A pocket built to hold heme poses an awkward chemical problem for a protein binder. Heme is flat and mostly greasy, with a few polar groups, whereas a helix is a cylinder studded with side chains, which must fill the space without leaving polar atoms buried and unpaired. The target here was a heme oxygenase from Burkholderiales, and the starting design was a minibinder of 63 residues in three helices.

Target sequence: MTLDVLTALRAATAQRHAELDTRTPLAAPEPDLRAYRNHLQLLEAWLAPIHAWLLAAPLPHLQRRDYLSLIQSDLAHPALQGVAAAPALADAEPWPQQESEAYRWGVAYVIEGSQLGGAVLYKHLRERLAPHPLEYLRGGGNPGPRWQQFLTALRGAVVTAPQIEDACRGARQAFDSLIALLNSSSEETAGRP

Starting binder sequence: SNKSIAFLMLIQFRVMEYIDAIIEKDDDDDDDDDDKIEEIKEKIIEYLNNGDFEKLMKLLRQL

Predicted complex (target, then binder):
């Protein structure tokens, strides 16, 4: 019986997804440019410590994209001039330097999967936040085929039980890092008069 | 606000799990997966644009 890495990754991240669900507001907010800047600041803090690590050791058969540069370009965009600045966030915890390739696939699973949500947010927000171009959310413009290519490569690279365990550890770490930043952002805002 | 940040993070990171689960359940034909992903995206976008947050959360929580 062949183990399925996607079933394992979904199970490994389910509690973290449930934790995000508990933070859901009772009614959908209407995010403004300040909310988008704060979203990107959190994502920048999340991705910055892994950026060099991801670029230095590319995963086989995976097209590389520089999401951090897109985030930084959007943060620097003139449409944000005059928008109130949030306090700088500390970067996420440093990533392990000598983790397995399978672990890196697990981290990439979280990053690449988030691009589907980015495309949804782009379509939802693009008129409201104009003239900001939302280039990070727009990404490549068609995330479905990229996601399927990613999943095919992932299934080919992560097949043994130890590899699947490493990938799950990577995915859990990526989510835990993100949730820690979200918690720190909430406490920092609540602590201000 | 924290609620807007939580909302953006929820959408950014929850959609992938929902799409993966729907594709897995359908005993899929690989040729159809891209169409299924696009259909799911459009429904989520419709609920967001209409302010139908309760329906959106019901959809996402079916998993």

The structures and effects on binding described here were all computed by a predictive model, so they are plausible estimates and not measurements. In the starting model, the binder's first helix lay in the target's cleft, with the second and third along its edges. A script chose the swaps, making each variant from the current lead, the best design up to that point.

The first variant carried F53A, in the binder's third helix, where Phe53 had rested against a target loop at Thr24, Leu26, Ala27 and Ala28. The swap was expected to hurt, and the starting design remained the current lead. The variant could not be placed on the target with confidence. Alanine keeps only a methyl group, so the ring's broad cover of the loop had probably helped to seat the binder.

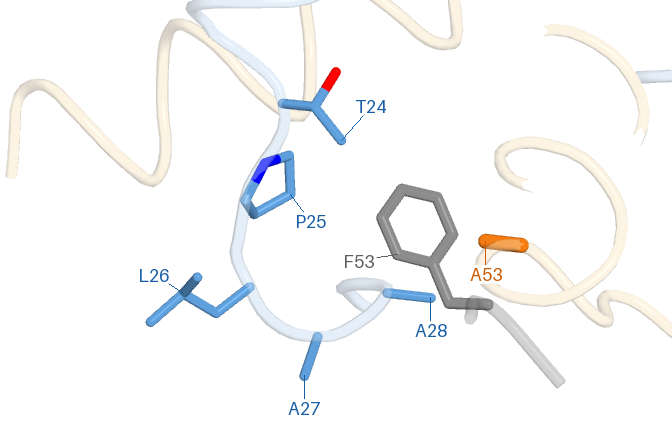
F53A laid onto the earlier design's pose beside target residues Thr24 to Ala28, with the old side chain gray, the new one orange and the target's residues blue. Only one of the repeated predictions is pictured each time, with dashes for its possible hydrogen bonds; the discussion ignores those that don't recur across predictions.

I45V and N49D came together in the second helix. Binder Ile45 had touched target Val120 and Lys123, while binder Asn49 had hydrogen-bonded to target His124. This variant was predicted to bind more tightly and became the current lead. Val45 and Asp49 kept the same partners, and a salt bridge appeared between binder Glu38 and target Lys123. A carboxylate may accept a stronger hydrogen bond from histidine than an amide does, or the smaller valine may have fitted more easily, but neither swap was tried alone.

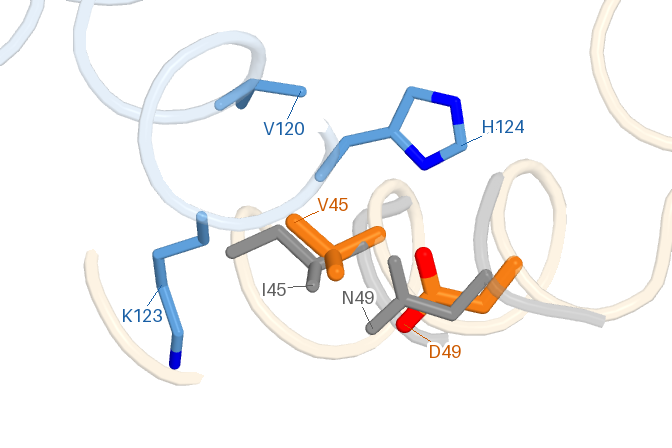
I45V and N49D with target Val120, Lys123 and His124.

M9N altered the first helix, where Met9 had lain against target His39, Leu42 and Leu43. Predicted binding was far weaker, and the swap was dropped. No reliable arrangement of the complex emerged. Methionine is long, flexible and nonpolar, which suits a wall of leucines. Asparagine probably fell short of that wall and brought an amide into a place with little to replace the water it would shed.

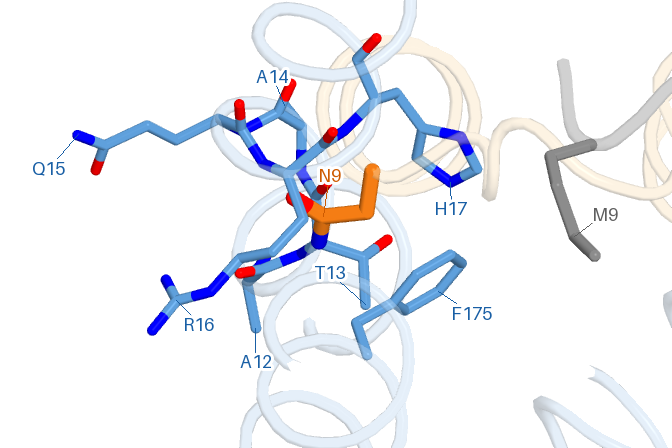
M9N laid onto the earlier design's pose, with target Ala12 to His17 and Phe175.

F13Y added a hydroxyl to binder Phe13, whose ring had sat among target Leu43, Trp46, Val110, Ser114, Phe175 and Leu178 while its backbone hydrogen-bonded to target His17. This was expected to hurt greatly, so the current lead stood. The model gave no trustworthy placement from which to read new contacts. The likely difficulty was that an enclosed, largely hydrophobic pocket offered neither room nor a well-placed partner for the hydroxyl. A swap that is conservative on a surface can be drastic when buried.

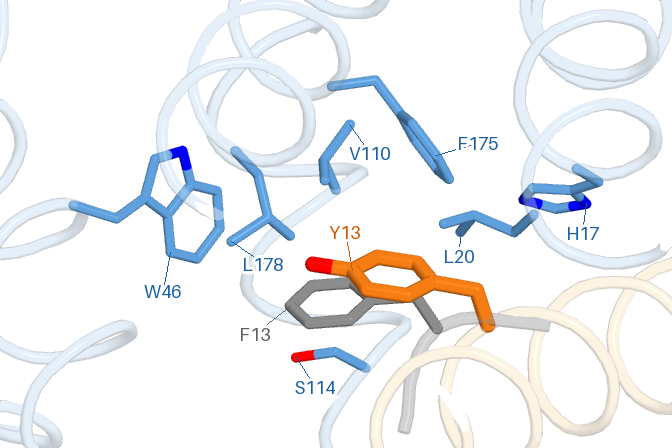
F13Y among target His17, Leu20, Trp46, Val110, Ser114, Phe175 and Leu178.

Another variant combined R14K with M16F. Binder Arg14 had leaned on target His17 and formed a salt bridge with Asp21, and binder Met16 had touched target Tyr109 and Gly113. The variant was predicted to bind more weakly and was set aside. Lys14 kept the salt bridge but left His17, while Phe16 held methionine's partners and added target His17, Val110, Ser114 and Trp147. Contacts shifted along the helix, with some gained, but binder Ala6 lost target Arg23, and binder Leu10 lost target Leu20 and Asp21. Loosening along that wall may have outweighed the added packing, though this variant alone could not assign the cost to either swap.

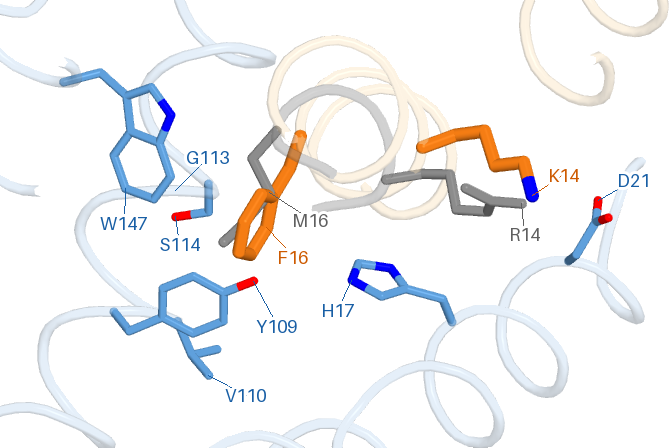
R14K and M16F with target His17, Asp21, Tyr109, Val110, Gly113, Ser114 and Trp147.

D49L replaced the binder aspartate that had hydrogen-bonded to target His124. Much weaker binding was predicted, and Asp49 stayed. The variant's position on the target was left uncertain. Leucine branches as aspartate does, but its side chain cannot hydrogen-bond, which suggested that polar chemistry mattered more than shape here.

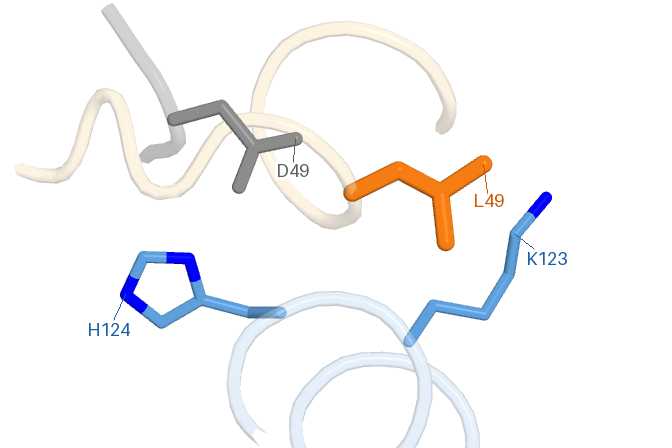
D49L laid onto the earlier design's pose near target Lys123 and His124.

D49T changed the same partner of target His124 to threonine. The swap was expected to hurt, though less than leucine had, and it was not kept. Thr49 only grazed the histidine, while elsewhere binder Asp20 came against target Trp147. Threonine's hydroxyl sits closer to the backbone than the polar ends of aspartate and asparagine, both of which had made the hydrogen bond. The position therefore seemed to need reach as well as polarity.

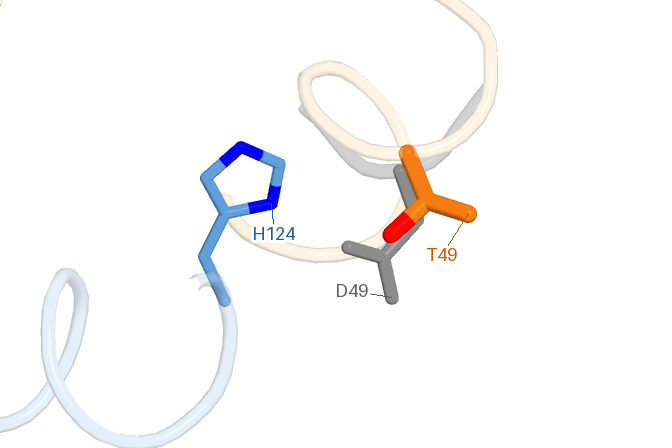
D49T beside target His124.

I5Q and Q12Y were paired in the first helix. Binder Ile5 had touched target Asn38, and binder Gln12 had hydrogen-bonded to target His39 and the backbone of Ser114 while resting on Leu121. The variant was predicted to bind far more weakly and was discarded. It had no dependable modelled pose. A bulky, rigid tyrosine probably could not reproduce glutamine's bridge across the cleft, although the loss of isoleucine's packing may also have contributed.

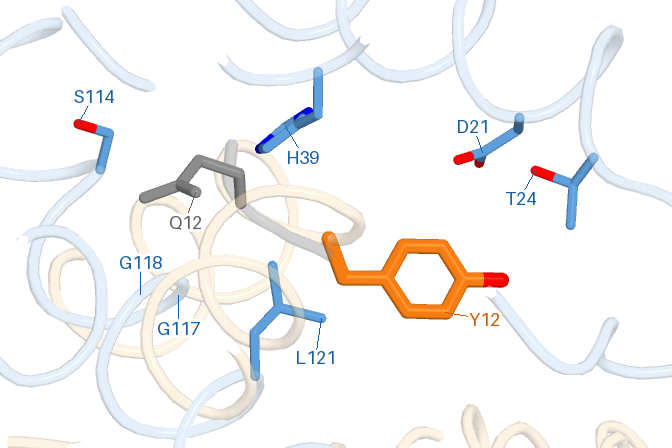
Q12Y laid onto the earlier design's pose, with target Asp21, Thr24, His39, Ser114, Gly117, Gly118 and Leu121.

L8F enlarged binder Leu8, which had nestled among target Pro31, Ala35, His39 and Leu121. The prediction was for weaker binding, so leucine was retained. Phe8 kept all those neighbours and reached target Tyr36 and Leu125 too, and nearby binder residues also gained contacts. The contacts did not explain the outcome. The ring may have crowded a space that leucine already filled, since touching more residues need not mean fitting better.

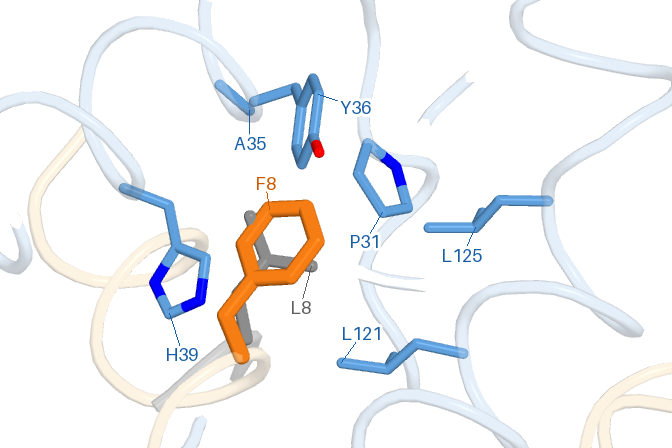
L8F among target Pro31, Ala35, Tyr36, His39, Leu121 and Leu125.

A21K lay farther along the first helix, where Ala21 had only brushed target Arg10. This swap was expected to help, and the variant became the current lead. Lys21 itself found no lasting partner on the target. Binder Val15 gained contact with target Val120, while binder Glu17 lost its packing against target Arg10 and its hydrogen bond to His17. These changes offered no clear explanation. One possibility is that lysine steadied the binder by offsetting the many acidic residues nearby in its own chain.

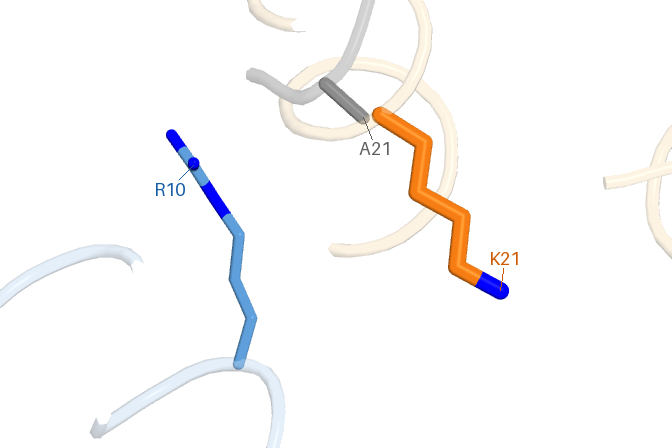
A21K near target Arg10.

In the second helix, K41I replaced a lysine that had lain against target Val120. Tighter binding was predicted, and the swap was carried forward into the current lead. Ile41 touched both Val120 and Lys123 of the target, and binder Met9 now reached target Leu182. A branched hydrocarbon probably suited the valine and the nonpolar stem of Lys123, and removing a positive charge near that lysine may have eased repulsion.

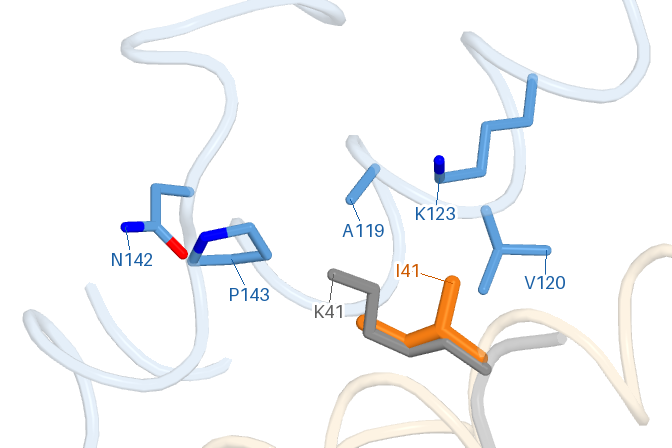
K41I with target Ala119, Val120, Lys123, Asn142 and Pro143.

E17R reversed the charge of binder Glu17, which had rested on target His17. Predicted binding hardly changed, and the current lead kept its glutamate. Arg17 hydrogen-bonded to the backbone of target Arg10 and touched Ala14 and His17, and binder Arg61 gained a hydrogen bond to target Thr24. However, binder Phe13 and Arg14 lost their contacts with target His17, and binder Leu10 lost target Leu20. The gains and losses plausibly cancelled.

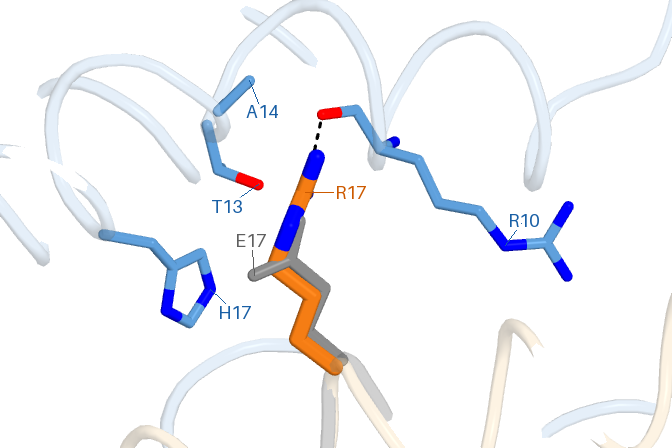
E17R with target Arg10, Thr13, Ala14 and His17.

L8R and V15L were made together. Binder Leu8 had occupied its niche of target Pro31, Ala35, His39 and Leu121, and binder Val15 had touched target Leu116, Gly117 and Val120. The pair was expected to hurt badly, and neither swap was kept. Arg8 no longer met Ala35, Leu15 no longer met Leu116, and other contacts were rearranged in the first and third helices. A charge in a mostly nonpolar niche was a likely cost, but the larger leucine may also have fitted poorly against Gly117, and the effects could not be separated.

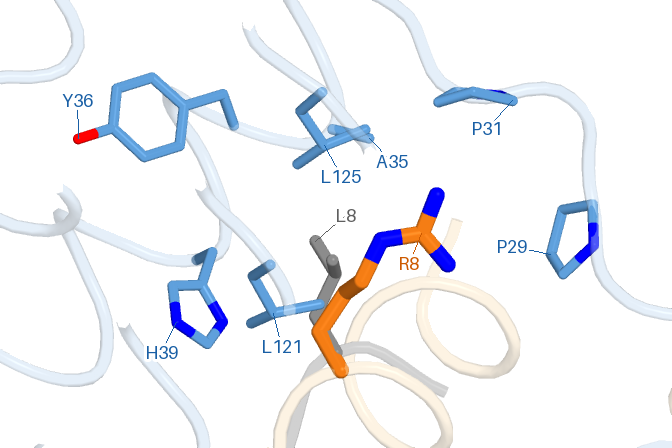
L8R among target Pro29, Pro31, Ala35, Tyr36, His39, Leu121 and Leu125.

D34N removed the charge from binder Asp34, a second-helix residue that had touched target Pro145. The variant was predicted to bind about equally well and did not replace the current lead. Asn34 met the same proline, and binder Asp20 gained contact with target Trp147. Aspartate and asparagine are nearly the same shape, so this contact apparently depended little on charge.

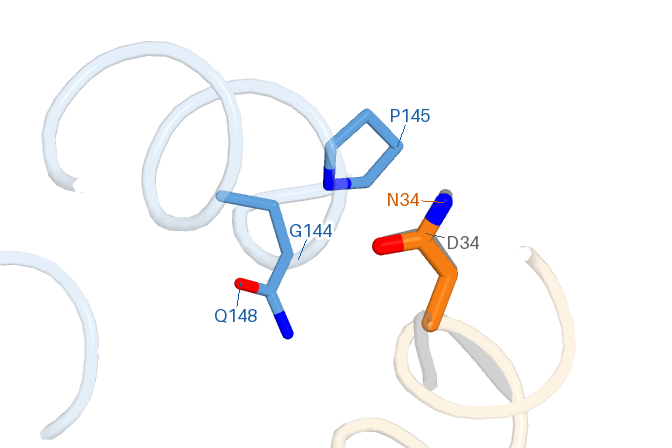
D34N beside target Gly144, Pro145 and Gln148.

Q12H exchanged the binder glutamine that had bridged target His39 and the Ser114 backbone and touched Leu121. The swap was expected to hurt, and glutamine stayed. His12 preserved both hydrogen bonds and lay against Ser114 and Leu121, but no longer packed against His39. Some contacts appeared elsewhere, while binder Lys3, Leu8 and Leu10 lost target Pro25, Ala35 and Leu20, respectively. Perhaps the stiffer ring could make these bonds only by shifting the helix, a reading also consistent with the variant that carried tyrosine here.

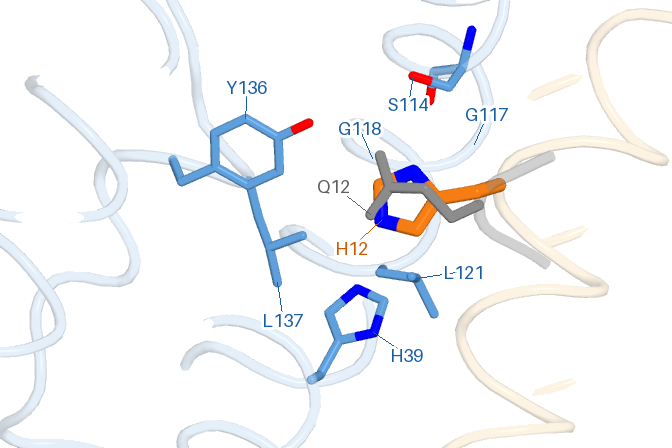
Q12H with target His39, Ser114, Gly117, Gly118, Leu121, Tyr136 and Leu137.

M16F was also tried alone, when binder Met16 was touching target His17, Tyr109 and Gly113. It was expected to make little difference and was not adopted. Phe16 added target Ser114, Leu116, Trp147 and Phe175, but neighbouring binder Val15 lost target Leu116, Gly117 and Val120, so the ring seemed to trade one patch of packing for another. This pointed to R14K, or the combination, as the cost in the earlier pair, although the current lead had changed in between.

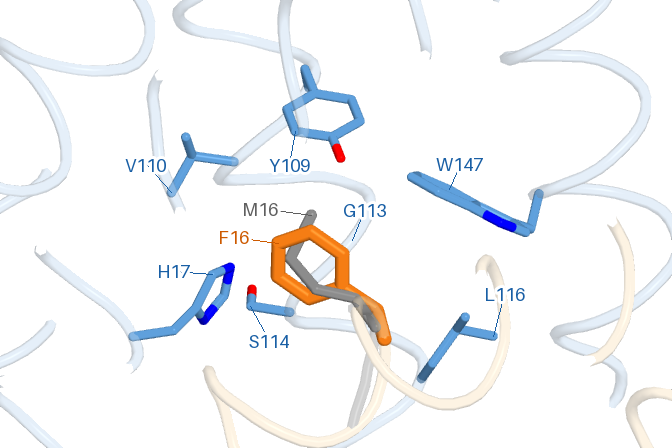
M16F with target His17, Tyr109, Val110, Gly113, Ser114, Leu116 and Trp147.

The best design overall carried I45V, N49D, A21K and K41I. It was predicted to bind far more tightly than the starting design, and its interface was modelled with confidence.

Final binder sequence: SNKSIAFLMLIQFRVMEYIDKIIEKDDDDDDDDDDKIEEIIEKIVEYLDNGDFEKLMKLLRQL

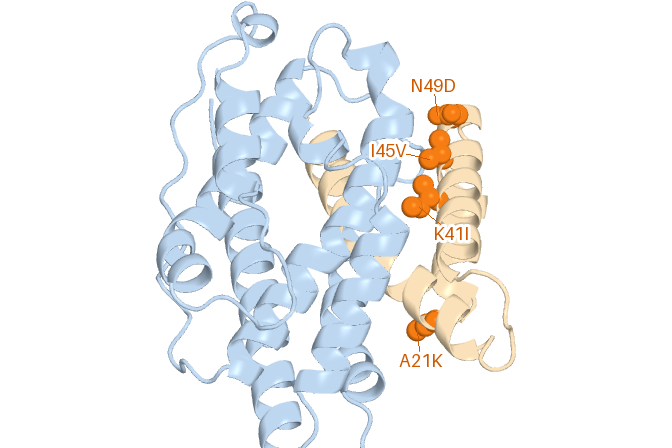
The whole final complex, with the target pale blue, the binder pale orange and the side chains changed by A21K, K41I, I45V and N49D as orange spheres.

For this target, the predictions favored a first helix closely fitted to the cleft: leucine at binder position 8, a long nonpolar methionine at 9, a flexible glutamine at 12 to bridge target His39 and Ser114, and phenylalanine at 13 in the hydrophobic pocket. Less directly, they supported arginine at 14, opposite target Asp21. Along the edges, they favored branched hydrocarbons at 41 and 45 against target Val120 and Lys123, a polar side chain such as aspartate at 49 that could reach target His124, and a large ring at 53 over the target loop. Lysine at 21 was favored without a stable contact, while positions 16, 17 and 34 tolerated the alternatives tried. The predictions argued against bringing polar or charged groups into the nonpolar pockets, placing rings at 8 or 12, trimming the ring at 53, or giving up the hydrogen bond at 49.